Target, a bacterial plasmid stabilization protein: MKVRLEMTRPALKDLARLDRITRERVVAALERLTQHPETVDLKKLEGTTDIWRYRVGDWRVILRFDREKGILYVLHVKHRREAYRG

Starting nanobody (VHH) binder: EVQLVESGGGLVQPGGSLRLSCAASGFTFDIYIMAWFRQAPGKEREFVAESYDDRHTYYGASVVGRFTMSRDDSKNTVYLQMNSLRAEDTAVYYCAAGFLTRRLPGPYYWGQGTLVTVSS

A model of the two together, with the target as the first chain:
């Protein structure tokens, strides 16, 4: 199953602020999410209907799933210390 | 079409300084990362510096503390101020642009390069 993924403007800014090696690793992980979503560390955030967290090493990718469009929107890419609440 | 044109290369003595410029045109992307790379004869291309904006600049270990990258968005131009130059800094210096889009980051685009020679 392929999952359609779109980057939001805030997520693009988050990626641009990473060092090059970390950014390349996160991009590769996003590609993996689109091709093999069943193999990734993806968890739904408590208290939400559509917000997910994808763990990539020390980084957390915050996603919103739009069921009507079938699109995962990448909202943010944050370090685990900034994003960690679960 | 994305075009990147480097200038400012030349011959300089060890310990000297040089400022490189890269004029960029043809952008319609959401976010872009400008970078400098260099390639010495017989060696692999080496990362020198990259910048998203004036607060997010990263340097290769071999140049940190000696080189400073800056941007002038009004002129669509990036600069590389090179201080305390050494013989091992001799290389062709390339400007590169990495464009981040809504679908995924695109590949880097490259300039033609400008030669810097550090020699006594």
């Amino acid at each position: 199953m392929k999952v359609r993924l779109e980057m939001t403007r805030p997520a693009l800014k988050d990626l641009a602020r990473l060092d090059r090696i970390t950014r390349e690793r996160v991009v590769a992980a996003l590609e993996r999410l689109t091709q093999h979503p069943e193999t990734v560390d993806l968890k739904k955030l408590e208290g939400t209907t559509d917000i997910w967290r994808y763990r990539v090493g020390d980084w957390r990718v915050i996603l919103r799933f739009d069921r009507e469009k079938g699109i995962l929107y990448v909202l943010h890419v944050k370090h685990r210390r900034e994003a960690y609440r679960g | 079409e994305v075009q990147l044109v480097e200038s400012g290369g030349g011959l300089v003595q060890p310990g000297g300084s040089l400022r490189l410029s890269c004029a960029a045109s043809g952008f319609t992307f959401d976010i872009y990362i400008m970078a400098w790379f260099r390639q010495a004869p017989g060696k692999e291309r080496e990362f020198v510096a990259e910048s998203y904006d004036d607060r997010h600049t990263y340097y290769g270990a071999s140049v940190v503390g000696r080189f400073t990258m800056s941007r002038d968005d009004s002129k669509n131009t990036v600069y590389l101020q090179m201080n305390s130059l050494r013989a091992e800094d001799t290389a062709v210096y390339y400007c590169a642009a990495g464009f981040l889009t809504r679908r995924l980051p695109g590949p880097y685009y490259w300039g033609q390069g400008t030669l810097v020679t550090v020699s006594s």

All structures and binding outcomes described here were predicted by computation, and none was measured in an assay.

## Variant 1: Y58T

Binder Tyr58, in CDR2, hydrogen-bonded to the backbone of target Arg17 and packed against Arg17, Leu18 and Asp19. Incorporating Y58T was predicted to reduce affinity greatly relative to the reference (the best design so far, here the starting one). No reliable binding pose emerged. Threonine was probably too short to replace the reach and packing surface of tyrosine.

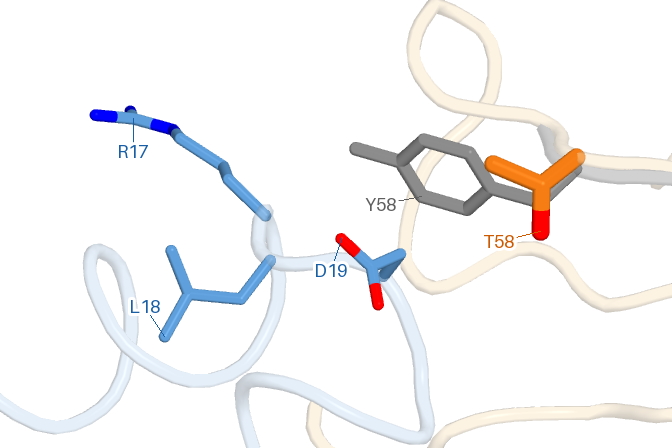
Y58T overlaid on the reference pose, with the old side chain in gray, the new one in orange, and target Arg17, Leu18 and Asp19 in blue. Dashes in these pictures mark polar contacts in a single prediction; a bond that most other predictions lack is treated as absent in the text.

## Variant 2: H56N

Binder His56, also in CDR2, lay against target Arg17. The computed verdict on H56N was that it strongly destabilized binding, and the mutation was dropped. The variant could not be placed confidently on the target. Exchanging the ring for a smaller amide may have weakened packing in this sequence context, but the cause remained uncertain.

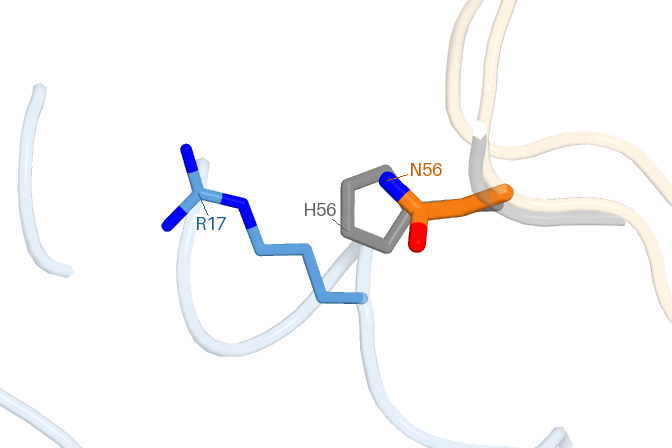
H56N overlaid on the reference pose, beside target Arg17.

## Variant 3: H56N+L104G

Binder His56 contacted target Arg17, while Leu104, in CDR3, rested on target Glu31. With H56N+L104G, the binder was predicted to bind far more loosely than the reference, which was retained. Its pose was unresolved. Because H56N alone had already caused a large loss, the result said little about removing the leucine side chain.

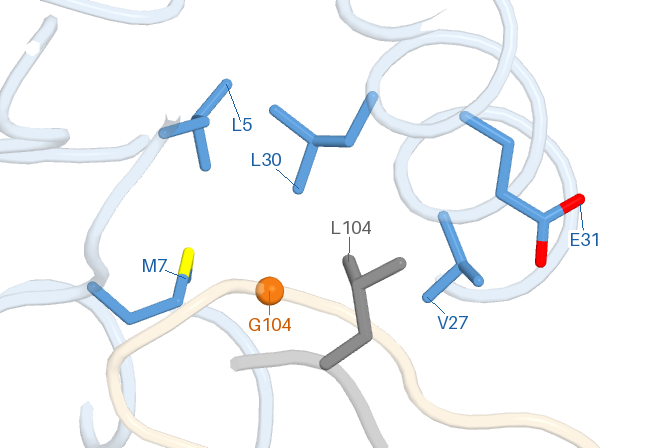
L104G with target Leu5, Met7, Val27, Leu30 and Glu31.

## Variant 4: E50D+L104G

Binder Glu50, in CDR2, formed a salt bridge with target Arg23, packed against Arg20 and hydrogen-bonded to its backbone; binder Leu104 touched target Glu31. The complex bearing E50D+L104G was modelled as much looser than the reference complex, and the pair was discarded. No dependable geometry was obtained. Aspartate kept the charge with less reach and glycine added flexibility, but their effects could not be separated.

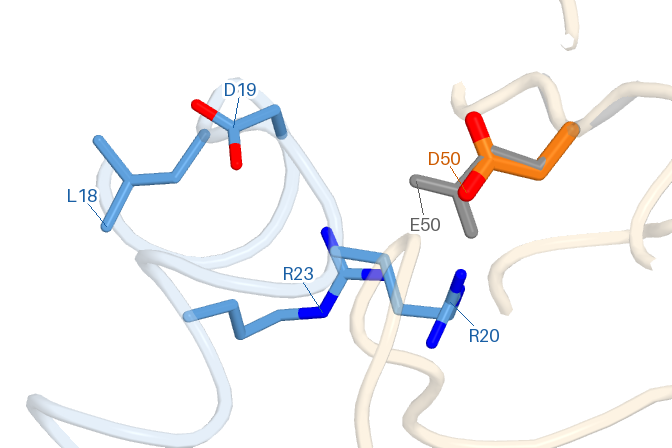
E50D overlaid on the reference pose, near target Leu18, Asp19, Arg20 and Arg23.

## Variant 5: Y58K

Y58K put lysine in place of the binder tyrosine that engaged target Arg17 and the adjoining loop residues Leu18 and Asp19. In predicted binding, the reference kept a large advantage. The variant had no trustworthy pose. Like threonine, lysine lacked the aromatic ring, and its positive charge may also have suited this arginine-rich surface poorly.

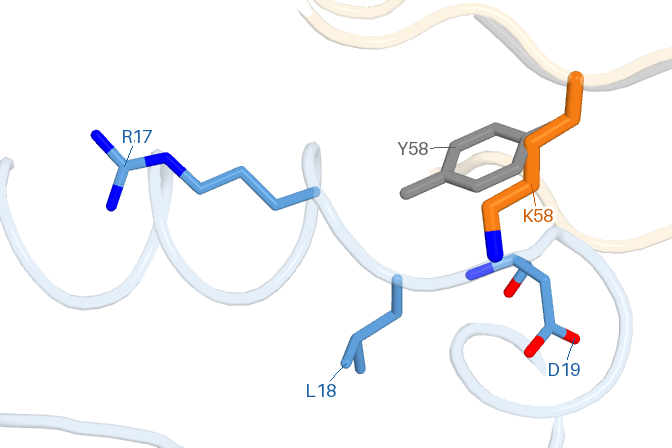
Y58K overlaid on the reference pose, with target Arg17, Leu18 and Asp19.

## Variant 6: D30G+R102Q

Binder Asp30, in CDR1, grazed target Arg9. Binder Arg102, in CDR3, met a target strand through a salt bridge to Glu6 and a backbone-to-backbone hydrogen bond with Met7. Incorporating D30G+R102Q was predicted to lower affinity sharply, so neither mutation was kept. New contacts could not be assigned with confidence. Each mutation removed a charge near an oppositely charged target residue, but neither could be singled out.

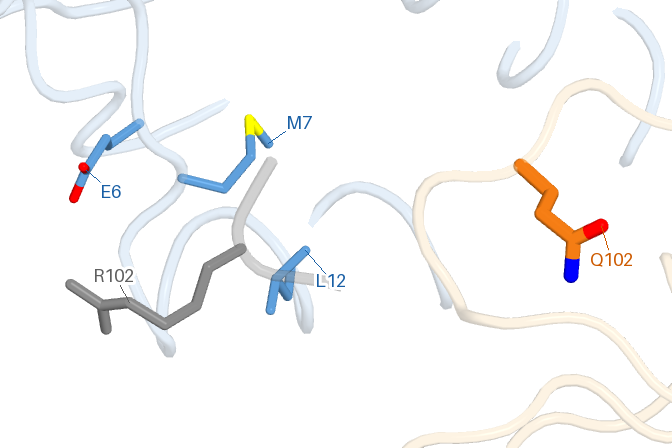
R102Q overlaid on the reference pose, with target Glu6, Met7 and Leu12.

## Variant 7: I31Q

Binder Ile31, in CDR1, packed against Leu12 on a target helix. I31Q was computed to be highly destabilizing for binding and was set aside. No convincing pose was found. A polar amide was probably a poor substitute for isoleucine in this hydrophobic contact.

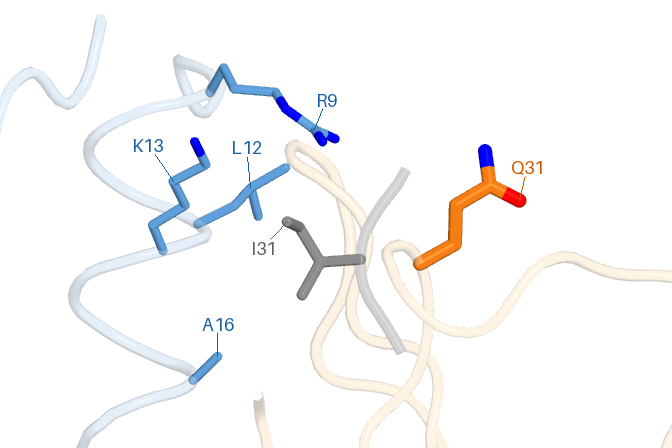
I31Q overlaid on the reference pose, with target Arg9, Leu12, Lys13 and Ala16.

## Variant 8: E50D+H56N

Binder Glu50 engaged target Arg20 and Arg23, and binder His56 touched target Arg17. With E50D+H56N, the binder was predicted to bind about as well as the reference, which stayed in place.

Asp50 kept the salt bridge to target Arg23 but lost the Arg20 contacts, and Asn56 still packed against target Arg17. These surviving interactions may have been sufficient. They did not explain why the pair was tolerated when H56N alone was not, a warning against treating mutations as additive.

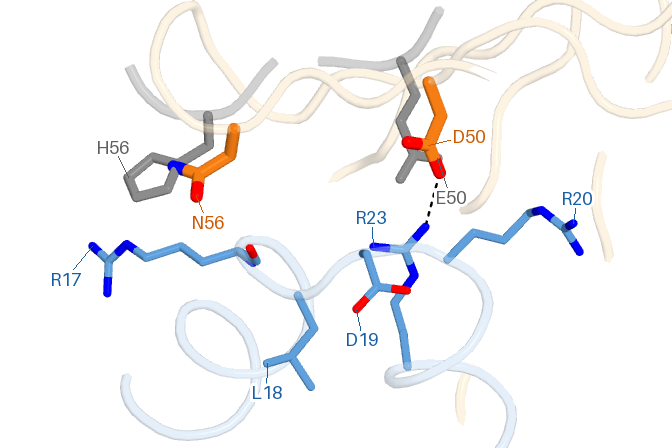
E50D+H56N with target Arg17, Leu18, Asp19, Arg20 and Arg23.

## Variant 9: Y52F

Binder Tyr52, in CDR2, lay against the helical target residues Ala16 and Arg17. The complex bearing Y52F was expected to be looser than that of the reference, and tyrosine was retained. The binding geometry was uncertain. Only the hydroxyl had been removed, suggesting that it mattered, although the packing contacts did not reveal why.

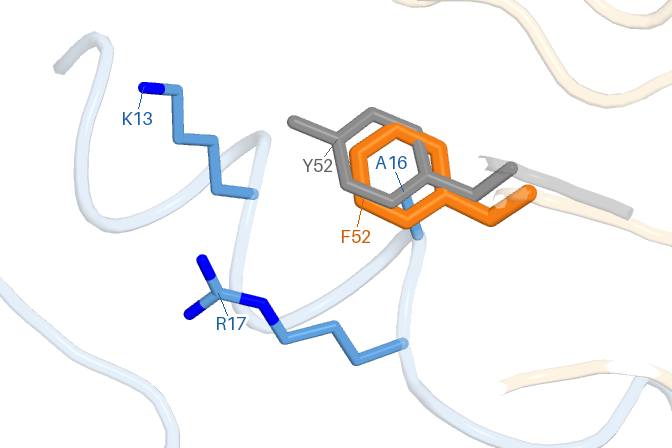
Y52F with target Lys13, Ala16 and Arg17.

## Variant 10: Y52L

Y52L exchanged the same binder ring, over target Ala16 and Arg17, for a branched aliphatic side chain. The predicted binding comparison favored the reference, which was kept. The variant could not be positioned reliably. Leucine and phenylalanine had both fallen short, so hydrophobicity alone seemed insufficient here.

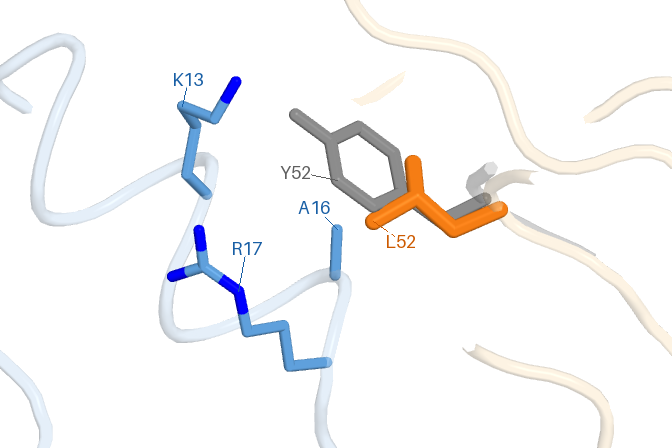
Y52L beside target Lys13, Ala16 and Arg17.

## Variant 11: G98Q+F99L

Neither Gly98 nor Phe99, in the binder's CDR3, made a persistent contact with the target. Incorporating G98Q+F99L was predicted to boost affinity, and this variant became the reference.

Gln98 only brushed target Arg23, and Leu99 still had no lasting contact. Elsewhere, binder Ile31 gained packing against target Arg9. With so little direct contact, the benefit may have come from a change in the shape or flexibility of CDR3. Neither mutation was tested alone, so the credit belonged to the pair.

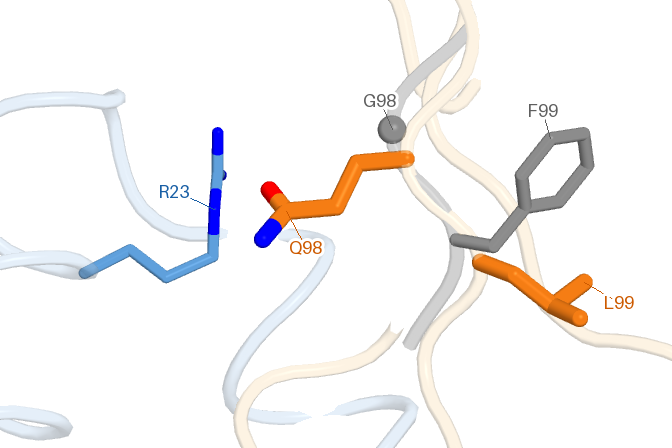
G98Q+F99L with target Arg23.

## Variant 12: R102N

In the new reference, binder Arg102 still formed its salt bridge to target Glu6 and its backbone hydrogen bond to Met7. The computed verdict on R102N was roughly neutral for binding, and it was not adopted.

Asn102 preserved the backbone bond, while the salt bridge disappeared, as did the contact of binder Ile31 with target Arg9. Both lost contacts therefore appeared dispensable. The backbone bond, which required no side-chain atoms, may have mattered more.

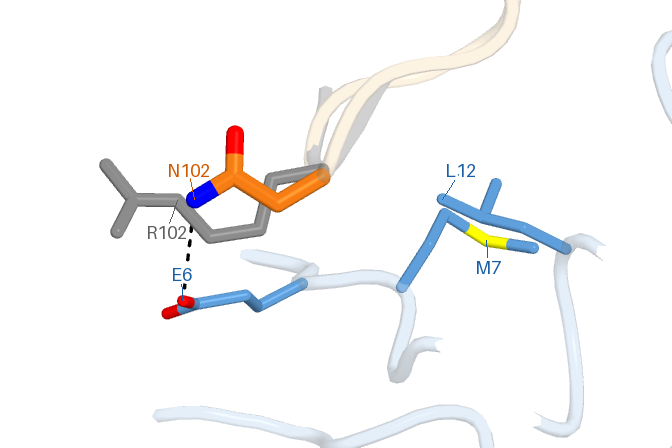
R102N with target Glu6, Met7 and Leu12.

## Variant 13: L104G

Binder Leu104 now packed against target Met7. With L104G added to G98Q+F99L, the binder was predicted to bind more tightly, and the variant became the reference.

Gly104 made only marginal contact with target Met7, so its own packing did not explain the gain. Losing the side chain or freeing the backbone may have let CDR3 settle more favorably. The earlier losses involving L104G could have reflected the accompanying mutations or the absence of G98Q+F99L.

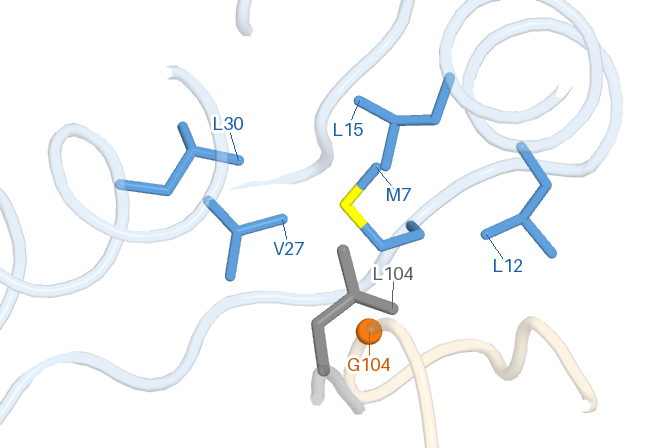
L104G with target Met7, Leu12, Leu15, Val27 and Leu30.

## Variant 14: Y52W+G104F

Binder Tyr52 covered target Ala16 and Arg17, and binder Gly104 lightly touched target Met7. The complex bearing Y52W+G104F was modelled as far looser than that of the reference, which remained unchanged. No credible pose was obtained. Both mutations added bulk, and either could have crowded the interface; tryptophan also lacked the tyrosine hydroxyl.

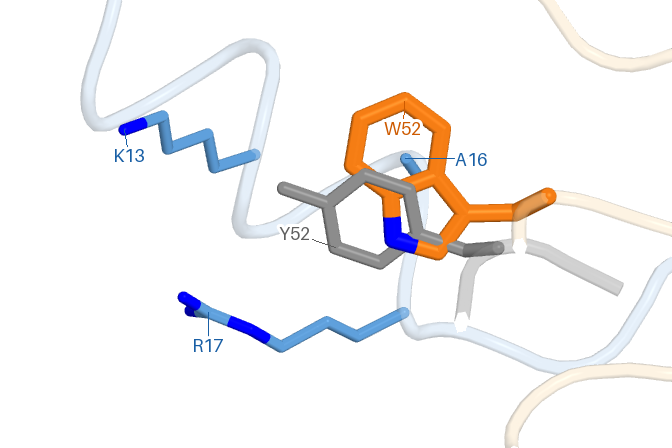
Y52W with target Lys13, Ala16 and Arg17.

## Variant 15: P105K

Binder Pro105, in CDR3, sat against Val27 on a target helix. Between P105K and the reference, predicted binding favored the reference by a wide margin, and proline was kept. The variant's contacts could not be established. Lysine probably removed a useful backbone constraint while bringing a charge to a nonpolar contact.

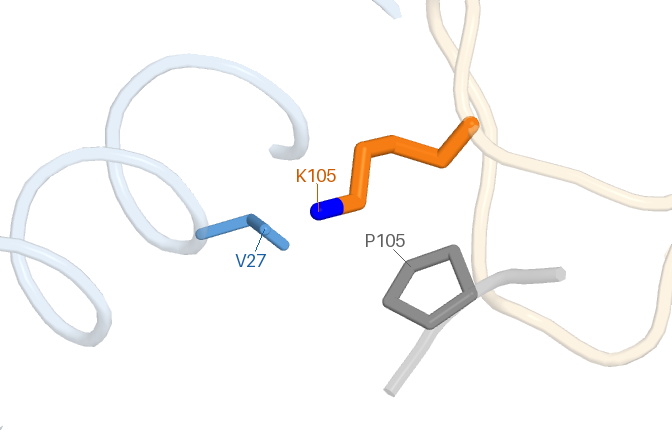
P105K overlaid on the reference pose, beside target Val27.

## Variant 16: Y52L+R102G

Binder Tyr52 packed against target Ala16 and Arg17, while binder Arg102 by now made only its backbone hydrogen bond to target Met7. Incorporating Y52L+R102G was predicted to reduce affinity greatly, and the pair was rejected.

Leu52 and Gly102 nevertheless kept those same contacts, which left the loss unexplained. Y52L had been unfavorable alone in the starting design, and glycine may have made CDR3 too mobile at position 102, but their shares were unknown.

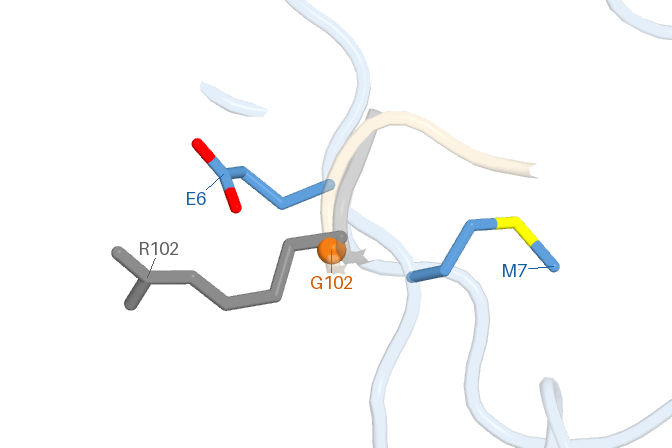
R102G with target Glu6 and Met7.

## Best design and target preferences

The best design carried G98Q+F99L+L104G. Its predicted binding was far better than that of the starting design, and its interface was modelled with moderate confidence.

Final sequence: EVQLVESGGGLVQPGGSLRLSCAASGFTFDIYIMAWFRQAPGKEREFVAESYDDRHTYYGASVVGRFTMSRDDSKNTVYLQMNSLRAEDTAVYYCAAQLLTRRGPGPYYWGQGTLVTVSS

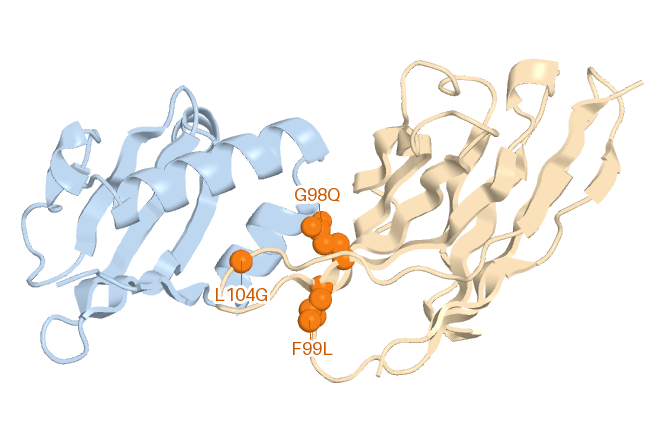
The whole final complex, with the target in pale blue, the binder in pale orange and the side chains changed by G98Q+F99L+L104G as orange spheres.

The predictions favored nonpolar binder side chains against the target's helices. Ile31 packed against target Leu12 and Lys13, Ile33 against Ala16 and Arg23, Leu100 against Leu12, Leu15 and Ala16, Pro105 against Val27, and framework Phe47 against Arg20. Of these binder positions, only 31 and 105 were varied, so the others were supported by modelled contacts alone.

Along the target's arginine-rich stretch, the predictions favored binder tyrosines at 52 and 58, the latter hydrogen-bonded to the backbone of target Arg17. An acidic residue at binder position 50 paired with target Arg23, and position 56 packed against target Arg17. Glu50 with His56 served about as well as Asp50 with Asn56. In CDR3, position 102 bonded to target Met7 through its backbone and accepted arginine or asparagine, while the gains came from Gln98 with Leu99 and then Gly104, all with little or no direct contact.

The changes to avoid, according to the predictions, were replacing either tyrosine, introducing glutamine at 31 or lysine at 105, making H56N alone, and the pairs D30G+R102Q, Y52W+G104F and Y52L+R102G.